The site on this DUF659 domain-containing protein from asterids poses a problem of mixed chemistry. Its helices expose methionine, leucine and valine side chains, with aspartates and lysines alongside, so a binder has to cover a greasy surface while accommodating charges that are costly to take out of water.

Target sequence: MFWTPCAAHCVNLMLQDLGDKLPKIKSALREGKAMVVHIYNHGRILSLMRKLTSGRELHRSCVTRFATAFYTLKSIWENRCHLQVLFVFEKWTKSEFAQKADGKKIARIVARQGFWDNVYFTCQVLAPLVDVIKLVDT

Starting design, an 87-residue minibinder: MRKLSPFELFRLLFLFHLVYPLIREFIRKVLNDDDDDDDFEREWELLRELFKAFLDFVKEFKKGNNPEEAFEKFERFLERFEKKLNQ

A model of the two together, with the target as the first chain:
């Protein structure tokens, strides 16, 4: 038995286990994090994203809570159309970032339907469990 | 936000004991399954059903109107879920 955790901690362990062990969930979380990190570490890309999304931000995950990773994927899904446009937009494709390995990797992730399928299914499966966390915290 | 009593916390930890082994068994079966195309949507729907039932239980348990009935209903769901998982 674990140390005696609160109810929210128990549910977070369930989420962590799913994200660590189920390949499609693990892949969505890893690739979604990589995308957000890339955008937020490159100010010109971030400015372009903000222009396309009319100032909307992506949710940046916190290392200490798995539930924040869910909100990251949810924000990616909600802005999916603008994110897909971002990495084919002329200002991106002619930028120095599009020629680097990091930029090409992120562009390939965004272009792959399998990624978006994984993000969608991950959000659908985990949403009720995240709602349990909210209920036990309130 | 309502603080959980020691009794309420114990009941929730007991549910962790009931739900978590099923999550681990689901993970084990998914990792051992060679064909994830045909079964993918069915497997994910099963997991989504489990978590929705868990959410419904927590809602009813937190209300406190009839917690024993809520507990029994969830246990019956878990028995059916386990049978589906082992098909």
């Amino acid at each position: 038995m674990f140390w005696t955790p609160c109810a929210a901690h128990c549910v977070n362990l369930m989420l962590q286990d799913l994200g660590d062990k189920l390949p499609k969930i693990k892949s969505a979380l890893r690739e979604g994090k990589a995308m957000v990190v890339h955008i937020y570490n490159h100010g010109r890309i971030l400015s372009l994203m903000r222009k396309l999304t009319s100032g909307r931000e992506l949710h940046r995950s916190c290392v200490t809570r798995f539930a924040t990773a869910f909100y990251t994927l949810k924000s990616i899904w909600e802005n999916r159309c603008h994110l897909q446009v971002l990495f084919v937009f002329e200002k991106w494709t002619k930028s120095e970032f599009a020629q680097k390995a990091d930029g090409k990797k992120i562009a390939r992730i965004v272009a792959r339907q399998g990624f978006w399928d994984n993000v969608y299914f991950t959000c659908q499966v985990l949403a009720p469990l995240v709602d349990v966390i909210k209920l036990v915290d309130t | 936000m309502r603080k959980l009593s020691p009794f309420e916390l114990f009941r929730l930890l007991f549910l962790f004991h009931l739900v978590y082994p099923l999550i681990r068994e689901f993970i084990r079966k998914v990792l051992n399954d060679d064909d994830d195309d045909d079964d993918f949507e069915r497997e994910w729907e099963l997991l989504r059903e489990l978590f929705k039932a868990f959410l419904d239980f927590v809602k009813e348990f937190k209300k406190g109107n009839n917690p024993e009935e809520a507990f029994e209903k969830f246990e019956r769901f878990l028995e059916r879920f386990e049978k589906k998982l082992n098909q």

At the outset, binder helix 1 lies along the target from C10 to P23, and helix 2 mainly follows the stretch from F121 to L135. All structures and effects described here are computed predictions, and none has been confirmed by experiment. Each mutant is built on, and compared with, the working design, meaning the best one so far.

## Mutant 1: R2H+E41D

Predicted binding after R2H+E41D remains comparable. Neither binder position, 2 in a loop or 41 in helix 2, holds a lasting contact with the target before or after, which may be why the substitutions go unnoticed. The starting sequence remains the working design.

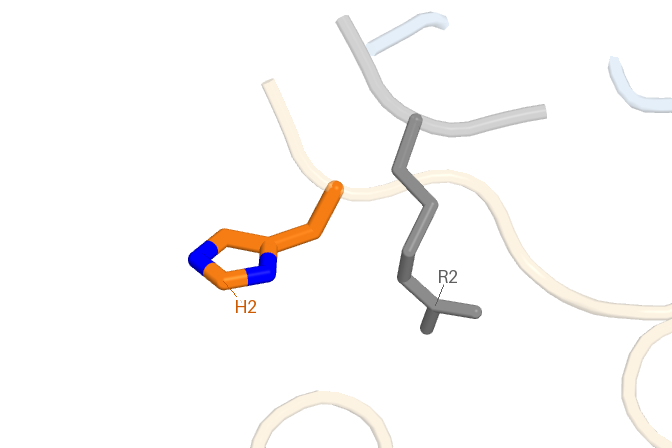
R2H, with the old binder laid onto the new pose, the old side chain gray and the new one orange; target residues, blue in close-ups, are too distant to appear here. These views use one predicted model apiece and draw its polar contacts as dashes; only those that persist from model to model count as bonds in the text.

## Mutant 2: I27L

I27L renders the binder less potent in predicted binding. In helix 1, I27 rests against target D17, K21 and L22. Leucine has the same size but branches farther from the backbone, so shape may matter here. The mutant cannot be placed reliably on the target, however, leaving the cause uncertain. Isoleucine stays.

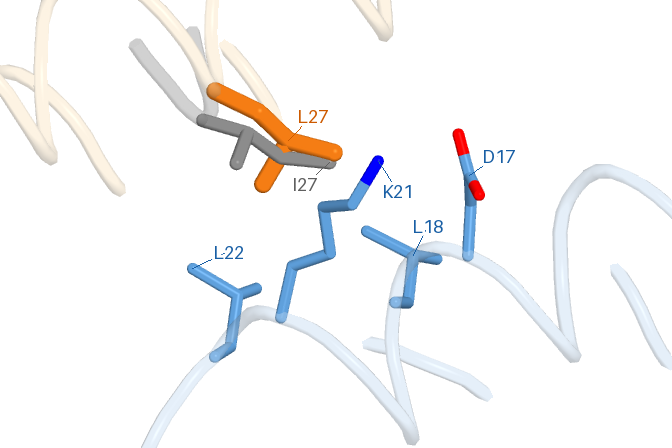
I27L with target D17, L18, K21 and L22.

## Mutant 3: I27V+F51G

Binding is modelled for I27V+F51G, which neither helps nor hurts. Binder V27 keeps target K21 and L22 but loses D17. In helix 2, F51 lies against target L18, V125, P128 and L129, whereas glycine only grazes P128 and L129. Neighbours may compensate, since binder L47 now reaches target L18 and binder L31 reaches target K21, although binder K52 leaves target P128. Neither substitution is kept.

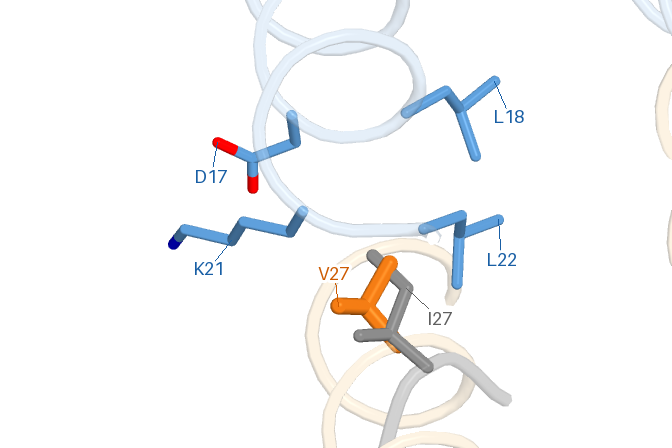
I27V with target D17, L18, K21 and L22.

## Mutant 4: F16L

The F16L mutant, modelled in complex with the target, is seemingly no different as a binder. This helix 1 side chain shifts from target C10 and M14 to A7 and C10. A smaller hydrophobic residue appears adequate in this background, but F16 is retained.

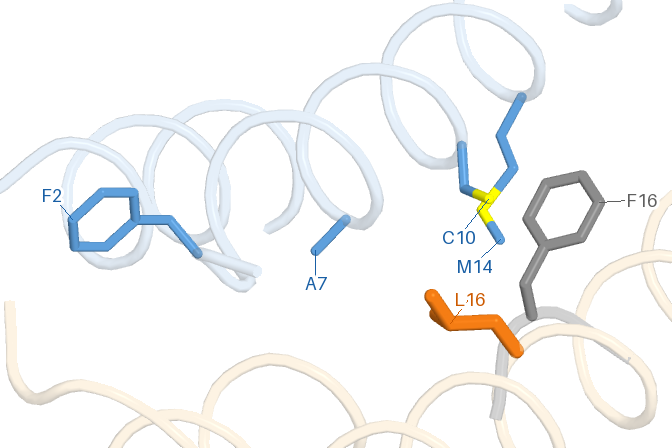
F16L with target F2, A7, C10 and M14.

## Mutant 5: I27V+R48L

The binder is altered by I27V+R48L, and its predicted grip stays as it was. Position 27 gives up target D17, K21 and L22 for a glancing contact with L18, while position 48 in helix 2 moves from target V125 to P128. Valine is again tolerated, though again with a second substitution. The working design is unchanged.

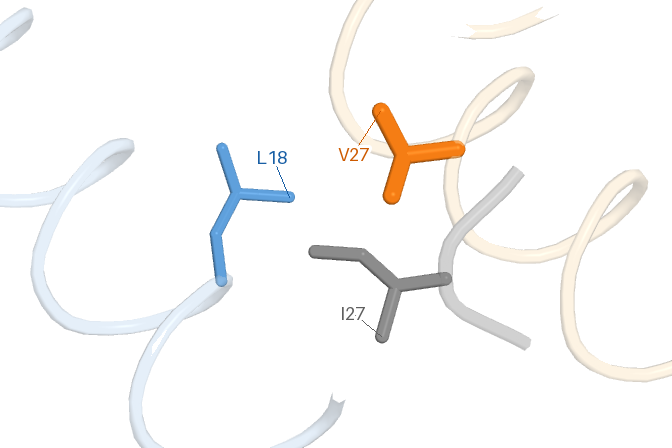
I27V with target L18, the old binder laid onto the new pose.

## Mutant 6: V58I

Computed binding after V58I remains comparable. Both side chains sit in helix 2 against target V132 and L135, so the extra carbon apparently finds little more to cover. V58 stays.

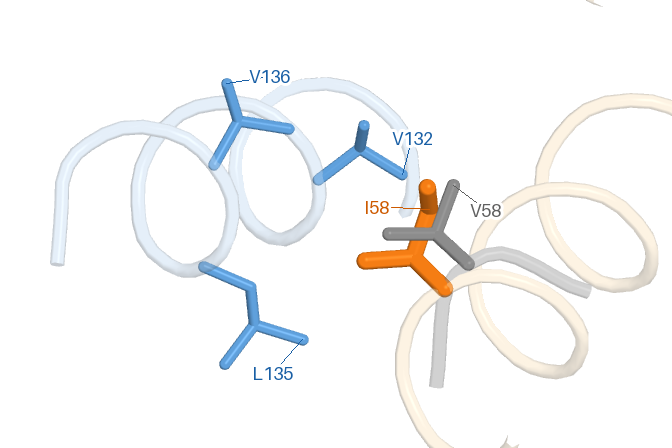
V58I with target V132, L135 and V136.

## Mutant 7: Y20R+D35G

Y20R+D35G renders the binder far more potent in predicted binding. In helix 1, Y20 lies against target M14 and D17 and hydrogen bonds to the aspartate. R20 forms a salt bridge with D17 and runs alongside target L13 and M14. Arginine plausibly suits this spot because its carbon chain covers nonpolar surface while its tip pairs with the acid. Elsewhere, binder F16 gains target V132 and V136, binder R24 gains target D17, and binder K52 loses target P128.

Binder loop position 35 has no persistent contact as either aspartate or glycine. The contacts therefore point toward R20, but neither substitution is tested alone. Both enter the working design.

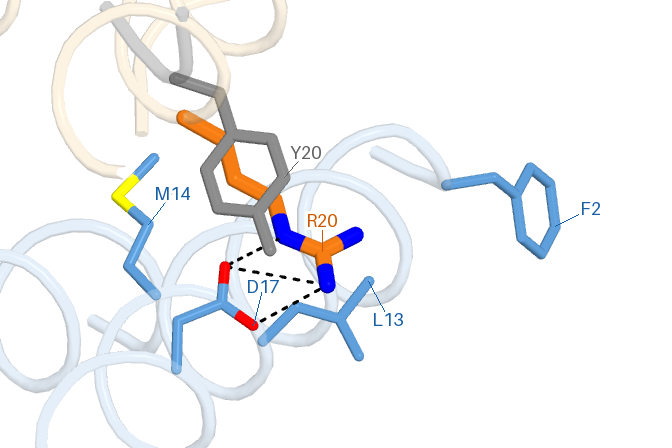
Y20R with target F2, L13, M14 and D17.

## Mutant 8: L13M

Binding is modelled for L13M, which neither helps nor hurts. Binder L13 in helix 1 only brushes target W3, C6 and A7. The more flexible methionine settles onto C6 and A7, and binder L9 picks up target M1. This closer fit brings no evident benefit and is not carried forward.

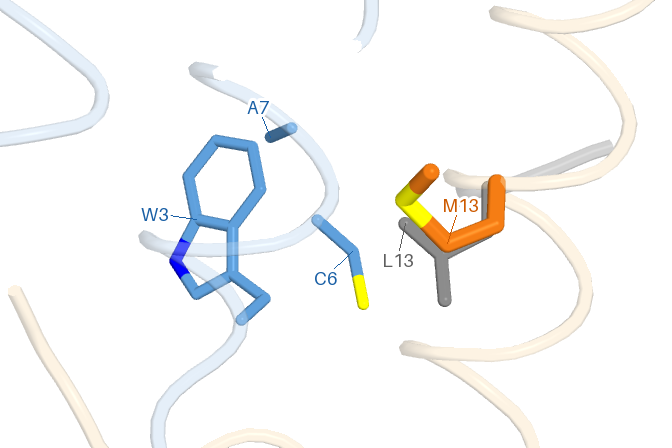
L13M with target W3, C6 and A7.

## Mutant 9: F51Y

Modelled with the target, the F51Y mutant seems to bind about as well as the working design. Tyrosine keeps target V125, P128 and L129, loses L18, and adds a hydrogen bond to the V125 backbone. Binder I23 and K59 gain contact with target L129 and L135 respectively, while binder F40, W44 and L47 lose some packing. Gains and losses may cancel, and tyrosine is not adopted.

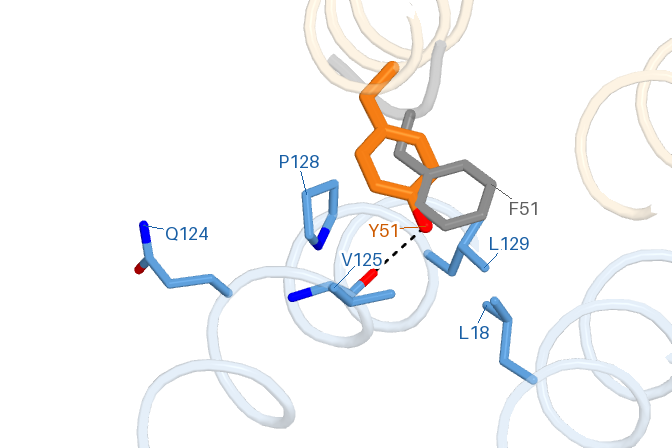
F51Y with target L18, Q124, V125, P128 and L129.

## Mutant 10: F40Y+F54Q

The binder is altered by F40Y+F54Q, and its predicted grip loosens. Both positions lie in helix 2, and either ring at 40 meets target K24. Binder F54 spans target V11, M14, L129 and V132, whereas Q54 retains only M14. Binder F16 also loses target V136. A polar amide in this hydrophobic patch is the likelier cause, although the pair is not separated. Both are discarded.

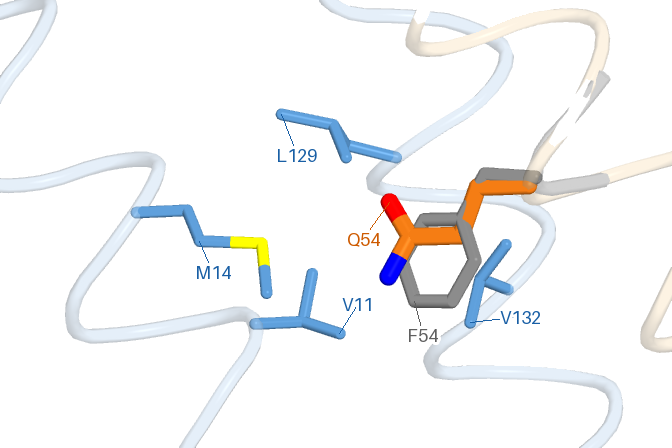
F54Q with target V11, M14, L129 and V132.

## Mutant 11: L12F

Predicted binding after L12F remains comparable. Either side chain leans from helix 1 onto target W3, and the aromatic ring finds no new partner. Binder R24 loses its packing against target D17. L12 stays.

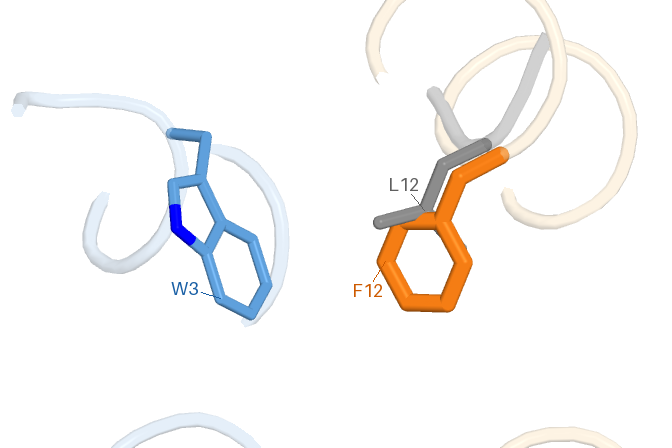
L12F with target W3.

## Mutant 12: F51L

F51L renders the binder more potent in predicted binding. Leucine holds target V125, P128 and L129 while releasing L18, and binder H17 gains target C10. Since tyrosine, and glycine alongside I27V, make little difference here, size alone is no explanation. A branched aliphatic side chain may let the helices seat better, but the contacts do not settle this. L51 joins the working design.

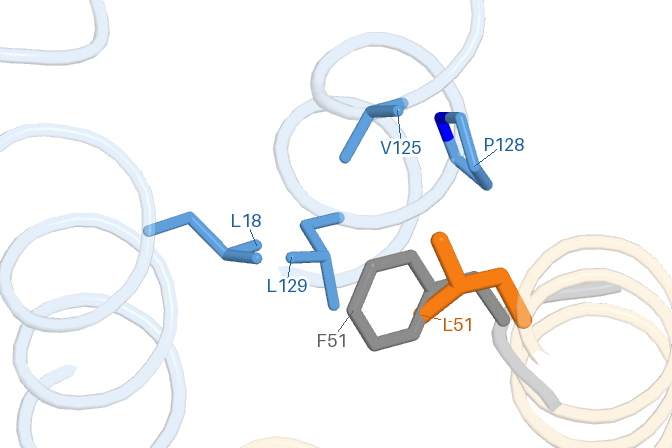
F51L with target L18, V125, P128 and L129.

## Mutant 13: F16T+E25L

Binding is modelled for F16T+E25L, which hurts it. Binder F16 by now bridges target A7, C10 and V11 on one helix and V132 and V136 on another. Threonine reaches only C10, and binder K62 loses its packing against target L135. Position 25, also in binder helix 1, has no regular partner either way. Given that leucine is tolerated at 16 in an earlier background, threonine may be too small or polar, though E25L could contribute. Neither is kept.

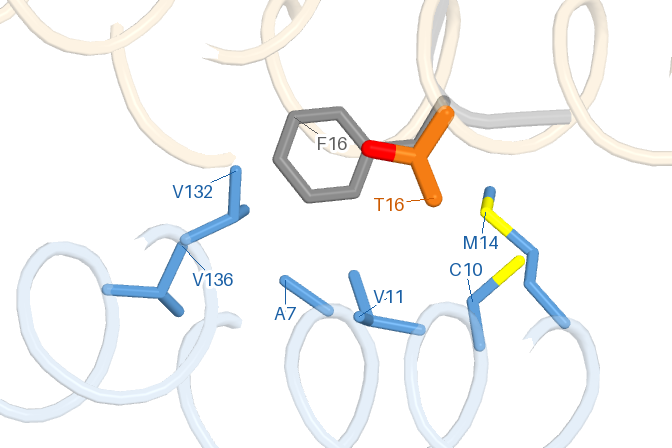
F16T with target A7, C10, V11, M14, V132 and V136.

## Mutant 14: F10A+L13M

The F10A+L13M mutant is seemingly no different as a binder in the modelled complex. Position 10 in helix 1 does not engage the target with or without its ring, and binder M13 covers target C6 and A7 as leucine now does. Binder L4 gains a backbone hydrogen bond with target M1, which binder L9 also contacts. Binder F16 gains target W3, while binder H17 loses target C10. The working design stands.

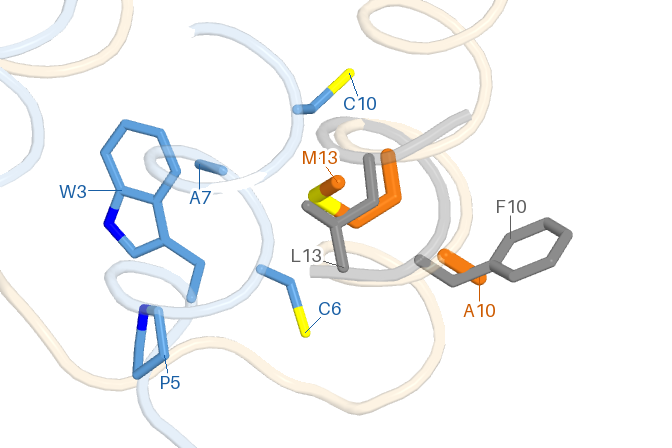
L13M and F10A with target W3, P5, C6, A7 and C10.

## Mutant 15: F10W+F14L

The binder is altered by F10W+F14L, and its computed grip is unchanged. Neither helix 1 position contacts the target consistently before or after, so their bulk probably matters little to the interface. Both phenylalanines stay.

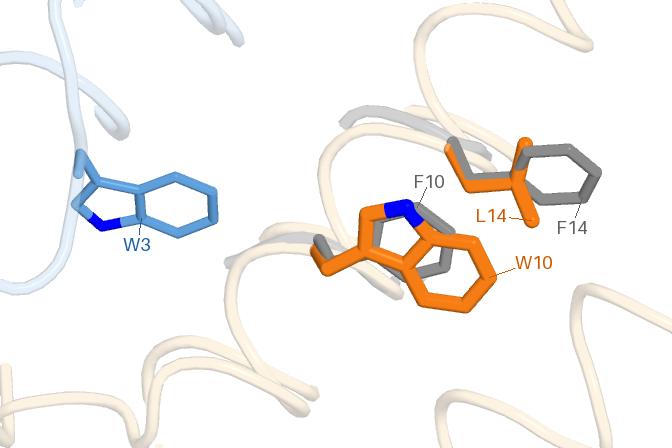
F10W and F14L with target W3.

## Mutant 16: L9V

Predicted binding after L9V remains comparable. In helix 1, valine meets target W3, where leucine has no stable contact. As with binder positions 12 and 13, adjusting the fit near the target's N-terminus seems to offer little. L9 is retained.

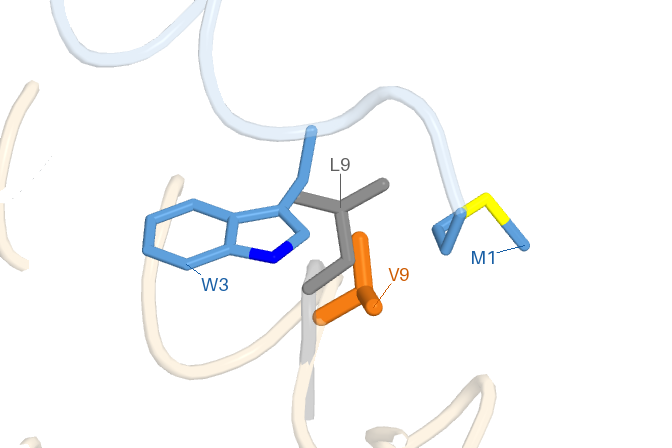
L9V with target M1 and W3.

## Mutant 17: E45K+R48K

E45K+R48K renders the binder neither more nor less potent in predicted binding. One substitution reverses a charge on helix 2 and the other conserves one. In this background neither position has a lasting target contact, old or new, which may explain the tolerance. Neither is adopted.

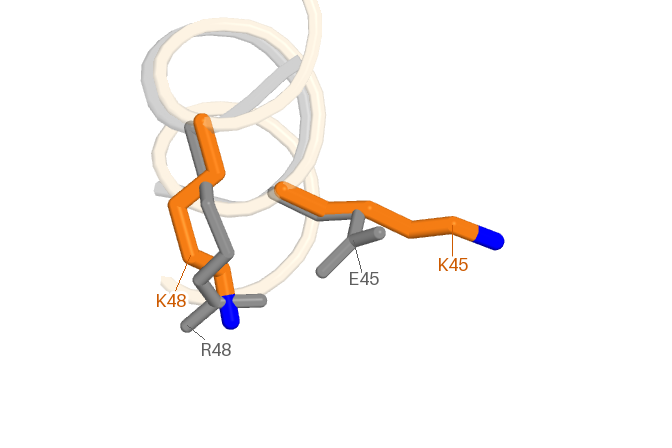
R48K and E45K, with no target residue near enough to draw.

## What the target asks of a binder

The best design carries Y20R+D35G+F51L. It is predicted to bind far better than the start, and its interface is modelled with confidence.

Final sequence: MRKLSPFELFRLLFLFHLVRPLIREFIRKVLNDDGDDDDFEREWELLRELLKAFLDFVKEFKKGNNPEEAFEKFERFLERFEKKLNQ

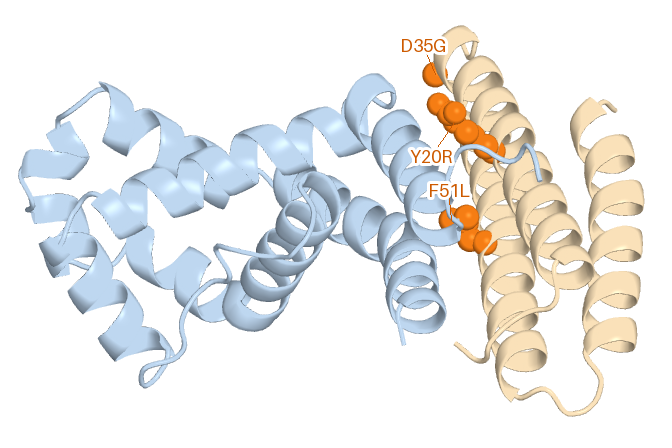
The whole final complex, with the target pale blue, the binder pale orange and the side chains that differ from the start as orange spheres.

The predictions favor a hydrophobic face, built from both contacting binder helices, with positive charge beside target D17. In the final model, binder R20 and R24 both form salt bridges with that aspartate, and R20 also covers target L13 and M14. Arginine at 20 accompanies the largest gain, with the caveat that G35 arrives with it.

At the centre, binder F16 and F54 each span two target helices. Sizeable nonpolar side chains are favored at both, with leucine tolerated at 16 in the starting background. At binder position 51, facing target V125, P128 and L129, leucine fares best of the residues tried. Binder position 27, beside target K21 and L22, appears to prefer a β-branched side chain, either isoleucine or, in paired substitutions, valine. Binder V19, I23, W44, L55 and V58 extend the nonpolar face, and K62 hydrogen bonds to target T138 and the L135 backbone, although of these only 58 is varied.

The predictions argue against leucine at binder position 27 and, on the evidence of paired substitutions, against smaller polar residues at 16 and 54. They give little reason to pursue extra contacts near target M1 and W3, or to change charges on positions that stay clear of the target.